Student: The target is the MIP18 family-like domain-containing protein from Deinococci.

Target sequence: MEEQMSSAVQGSADLPNQEQVLEALKIVKDPEIPVNVVDLGLIYGVDIQPSGLVDITMTLTSVGCPVQDLIRADAEMAVSRLDGVSEVNVEFVWTPPWGPDKMTEDGKRQMRMFGFNV

Starting minibinder sequence: SPPSPRERNYMYFFATMKAVPDSRLSHAAQDRITDEMLARLREAHPRFARFAAHMIEWWRRHRQ

Tutor: All structures and outcomes here are a model's predictions, plausible but unconfirmed by measurement.

Student: The first step is M55W/R61K. Binder M55 rests against target P100, M103, M111 and F116, and binder R61 forms a salt bridge with target D101. Is the pair likely to hurt the interaction?

Tutor: Yes, it likely hurts badly, so the starting design remains the parent sequence. The model cannot place this variant reliably. Tryptophan may be too bulky for methionine's space, though the shorter lysine could also contribute.

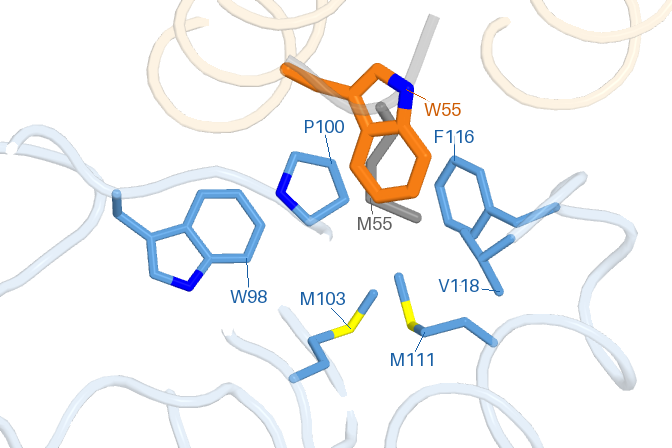
M55W near target W98, P100, M103, M111 and F116, with the old side chain gray, the new one orange and target residues blue. The close-ups each come from a single predicted structure, whose polar contacts are dashed; only those that persist from model to model count as bonds in the text.

Student: In F13M/R50P, binder F13 starts out touching target F116, and binder R50 target S62. Is this a stronger binder than the parent sequence, or a weaker one?

Tutor: A much weaker one is predicted, with no dependable bound arrangement. Proline probably disturbs the binder's third helix, but I cannot separate that from losing the aromatic ring.

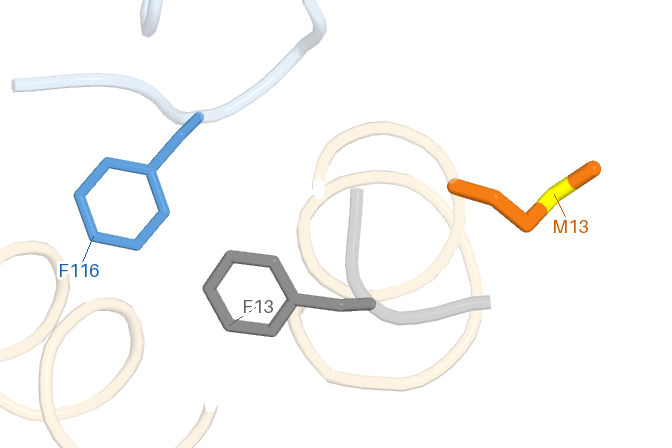
F13M beside target F116, overlaid on the parent's pose.

Student: I only have budget for variants that improve binding. Does F14S qualify? Binder F14 lies against target M111, F114 and F116.

Tutor: It doesn't; predicted binding goes down, and the binder's placement is uncertain. Serine is probably too small and polar to cover that hydrophobic patch.

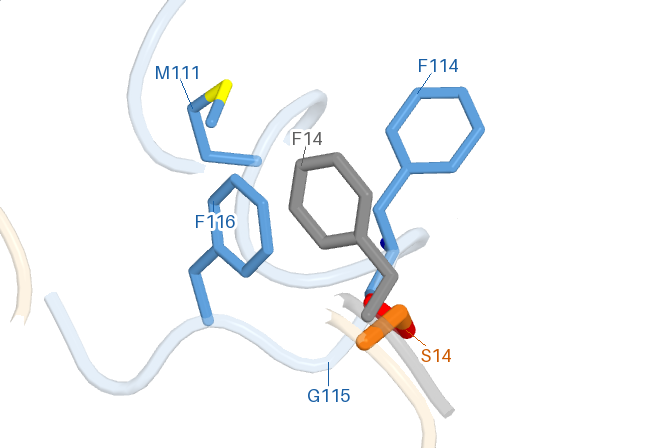
F14S with target M111, F114, G115 and F116.

Student: Binder K18 touches target G115, with a hydrogen bond between their backbones, while binder F51 nestles among target I33, T61, W98 and M111. Could you tell me whether K18G/F51I is likely to hurt?

Tutor: Yes, it likely hurts severely, and no convincing complex emerges. Glycine may loosen the first helix and isoleucine may underfill the ring's site; either could be responsible.

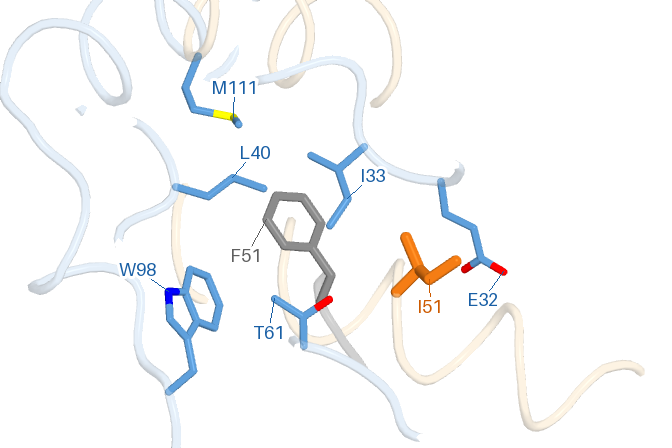
F51I among target I33, T61, W98 and M111, overlaid on the parent's pose.

Student: Binder M17, in the first helix, leans on target F116. Which better describes M17I, stronger or weaker?

Tutor: Far weaker in the prediction, with no trustworthy contacts to inspect. Isoleucine branches near the backbone and may lack the flexible reach that suits methionine to that ring.

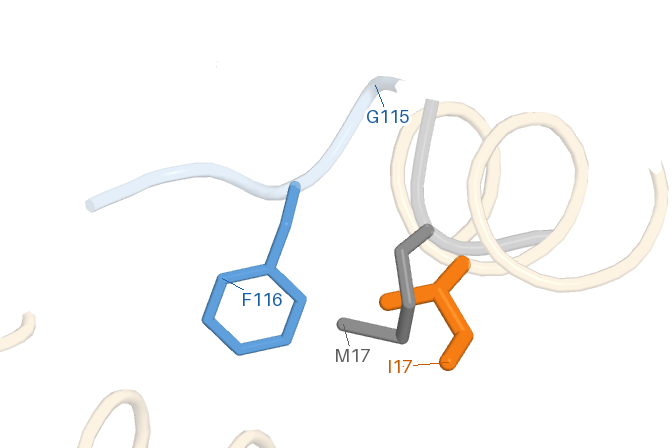
M17I beside target G115 and F116.

Student: M17H/R50I changes the binder residues touching target F116 and S62, respectively. Does it earn a place in my budget?

Tutor: It doesn't; computed binding drops sharply and the docking is unresolved. Histidine may be too polar and rigid beside target F116, although R50I could share the blame.

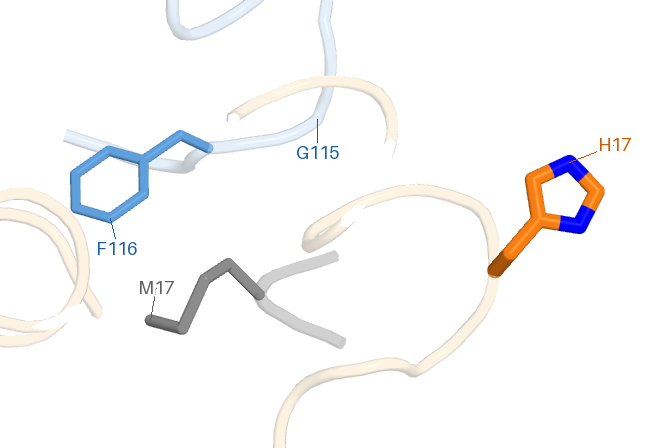
M17H near target G115 and F116, overlaid on the parent's pose.

Student: Back to binder F14 and its target neighbors M111, F114 and F116. Is F14W likely to harm the interaction?

Tutor: Yes, it likely does great harm, leaving no clear binding mode. Since serine also loses, the patch seems to need phenylalanine's particular size and shape as well as its hydrophobicity.

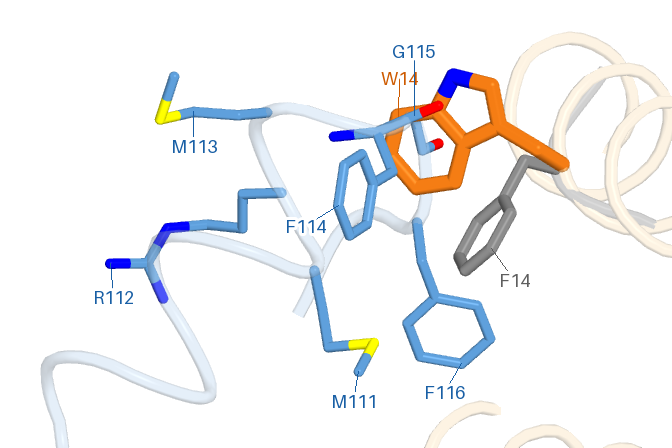
F14W with target M111, F114 and F116, overlaid on the parent's pose.

Student: Binder R47, in the third helix, contacts target E32 and V67. Is R47M stronger or weaker than the parent sequence?

Tutor: Much weaker, as modelled, and its position on the target is unsettled. Methionine keeps a long side chain but loses a positive charge that probably complements the acidic E32.

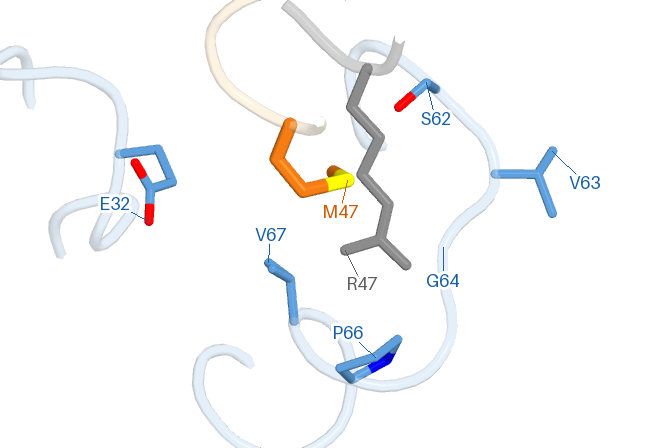
R47M near target E32, S62 and V67.

Student: Its neighbor, binder F48, only grazes target E32. Does F48H qualify as an improvement?

Tutor: It doesn't; expected binding falls steeply, with no reliable complex. So slight a contact does not explain the loss, though the ring might support the binder's own fold.

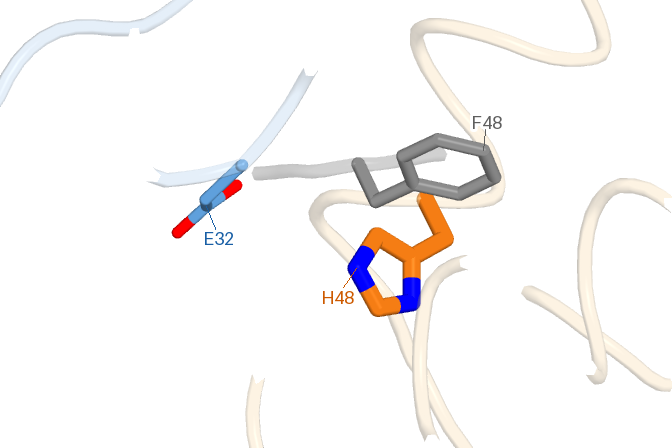
F48H beside target E32, overlaid on the parent's pose.

Student: F51H changes only the binder ring lying among target I33, T61, W98 and M111. Is that mutation likely to hurt?

Tutor: Yes, it likely hurts a great deal, and the model finds no firm placement. Histidine keeps a flat ring, but a smaller, polar one probably suits this largely hydrophobic pocket poorly.

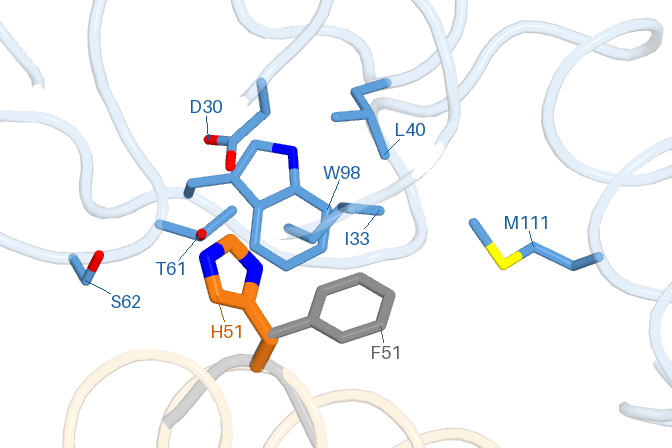
F51H among target I33, T61, W98 and M111, overlaid on the parent's pose.

Student: Binder P21, in the first helix, has no consistent target contact. Does P21Q make a stronger binder or a weaker one?

Tutor: A far stronger one is predicted, and it becomes the parent sequence. Binder Q21 hydrogen-bonds to the backbone of target G115 and N117 and rests against N117. Its amide seems to suit that loop's available backbone groups, and removing proline may also steady the helix.

Elsewhere, binder R6 gains a hydrogen bond to the backbone of target P31 and binder F48 meets target I33, while some contacts lapse, including binder W58's hydrogen bond to target D101.

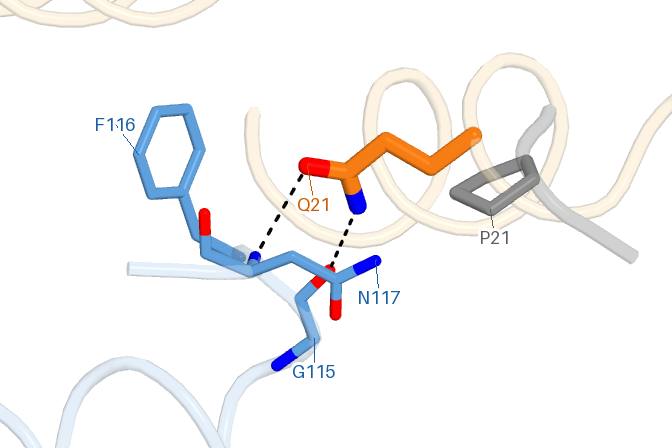
P21Q with target G115, F116 and N117.

Student: Q21W/F51M replaces that glutamine, bonded to target G115 and N117, and the ring in the pocket by target I33 and W98. Is it worth my budget?

Tutor: It isn't; predicted binding falls far below the new parent's, without a credible bound structure. Tryptophan cannot reproduce the amide's bonding, and methionine may fill the pocket less well, but this step isolates neither effect.

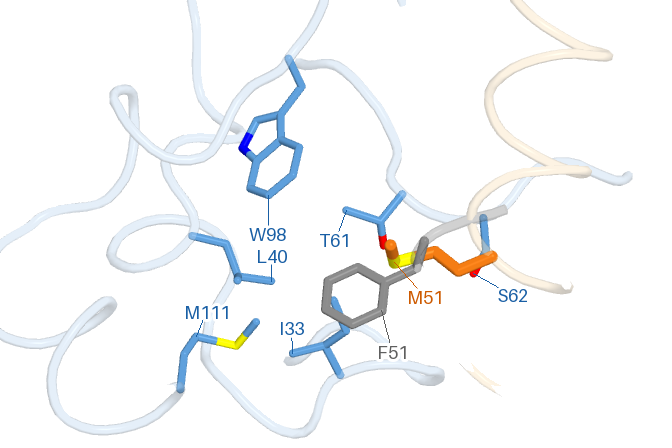
F51M among target I33, T61, W98 and M111.

Student: Binder M17 still touches target F116. With Q21 in place, is M17I likely to hurt?

Tutor: Yes, it likely hurts badly again. This time I17 is modelled against target F116, while binder R47 loses touch with target E32. Those contacts hardly explain so large a drop; the branched side chain may fit the helix less well.

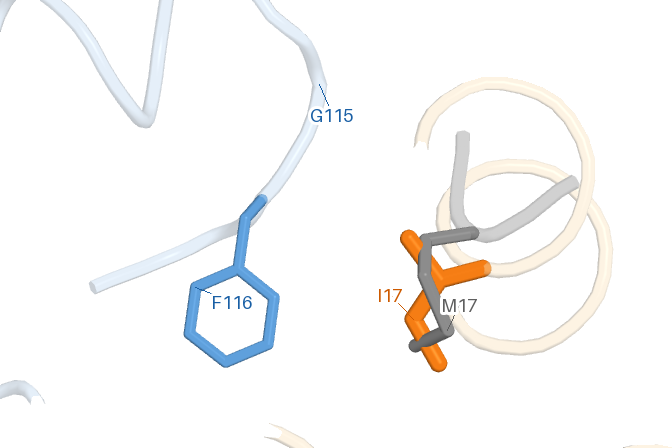
M17I with target G115 and F116.

Student: F14H/F51E alters both the binder ring on target M111, F114 and F116 and the one in the pocket by target I33 and W98. Stronger or weaker?

Tutor: Far weaker by prediction, with no well-defined docking. Both hydrophobic sites receive polar residues, and burying glutamate's charge would probably be costly, though each mutation's share is unknown.

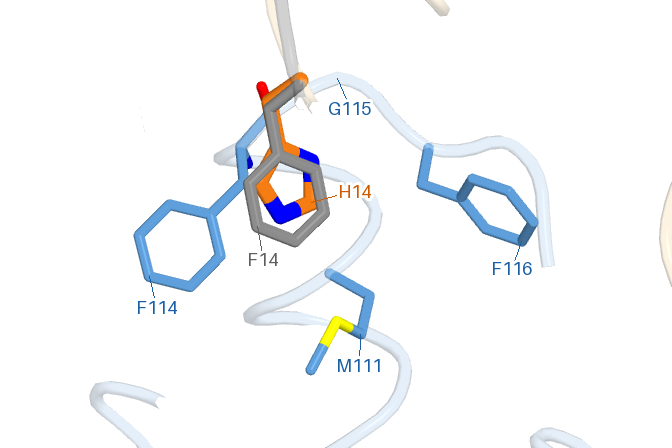
F14H near target M111, F114 and F116, overlaid on the parent's pose.

Student: Binder P5, early in the first helix, makes no lasting target contact. Does P5A qualify for my budget?

Tutor: It doesn't; predicted binding is about flat, so P5 stays. Alanine also finds no steady partner, and binder R6 loses some contact with target P31. Proline is often tolerated at a helix's start, so removing it may offer little.

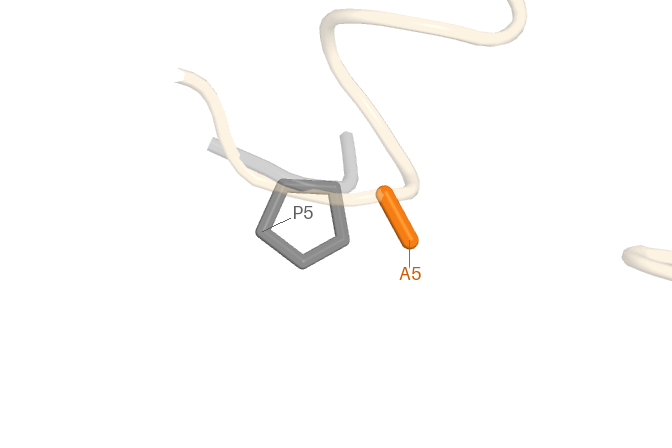
P5A, with no target residue close enough to draw.

Student: Would F51Q, at the binder position surrounded by target I33, T61, W98 and M111, be likely to hurt?

Tutor: Yes, it likely hurts severely, and the binder has no assured placement. As with histidine, a polar side chain seems a poor substitute for phenylalanine's broad nonpolar face.

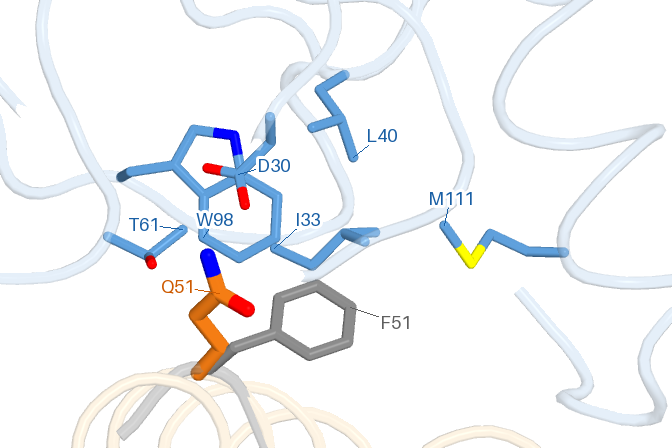
F51Q among target I33, T61, W98 and M111, overlaid on the parent's pose.

Student: Binder Y10 rests on target P34, and binder H45, in a loop, has no regular contact. Is Y10R/H45A stronger or weaker than the parent sequence?

Tutor: Stronger, as computed, and both mutations carry forward. Binder R10 still touches target P34, binder A45 just brushes target E32, and binder R47 now forms a salt bridge with E32. Binder R6 loses its hydrogen bond to target P31, and binder K18 its packing against target G115.

Added positive charge may suit this acidic loop, or alanine may make room for the salt bridge; neither mutation can take sole credit.

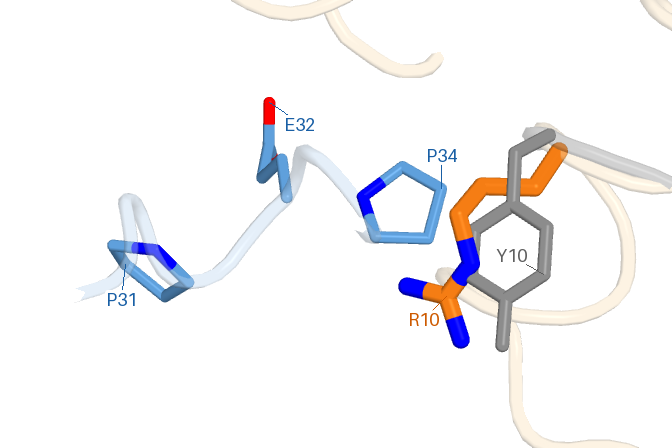
Y10R with target P31, E32 and P34.

Student: Does Q21I qualify? It replaces the binder amide bonded to the backbone of target G115 and N117.

Tutor: It doesn't; predicted binding goes down sharply. Binder I21 touches target F116, but its side chain cannot form those hydrogen bonds, and binder H54 and M55 lose interactions with target W98. This suggests glutamine offers more than the mere absence of proline.

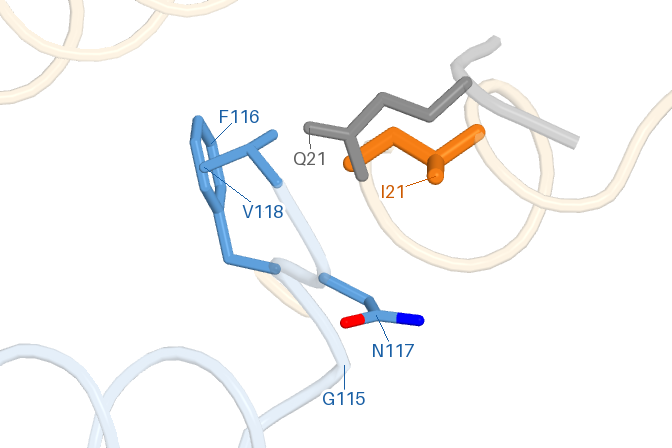
Q21I beside target G115, F116, N117 and V118.

Student: Which design comes out best overall?

Tutor: The one carrying Y10R/P21Q/H45A, predicted to bind far better than the start, with a confidently modelled interface.

Its sequence: SPPSPRERNRMYFFATMKAVQDSRLSHAAQDRITDEMLARLREAAPRFARFAAHMIEWWRRHRQ

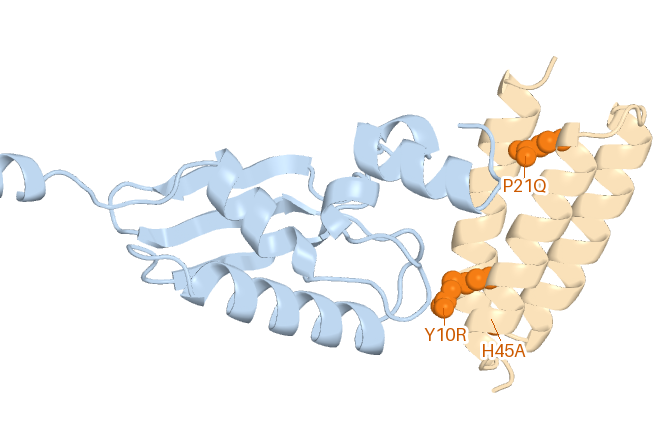
The whole final complex, with the target pale blue, the binder pale orange and side chains that differ from the start as orange spheres.

Student: So what does this target want from a binder?

Tutor: The predictions favor a closely fitted hydrophobic center: binder F14 against target M111, F114 and F116, flexible binder M17 on target F116, and binder F51 among target I33, T61, W98 and M111. Binder F13, M55, W58 and W59 also surround target F116, though none is varied alone.

Around that center, they favor glutamine at binder position 21 to bond with the backbone of target G115 and N117, and arginine at 47, which pairs with target D30 and E32 in the final model. They also favor keeping binder F48, and taking R10 and A45 together.

They argue against polar residues at binder position 51, a much smaller or larger side chain at 14, isoleucine at 17, and giving up the amide at 21 or the charge at 47.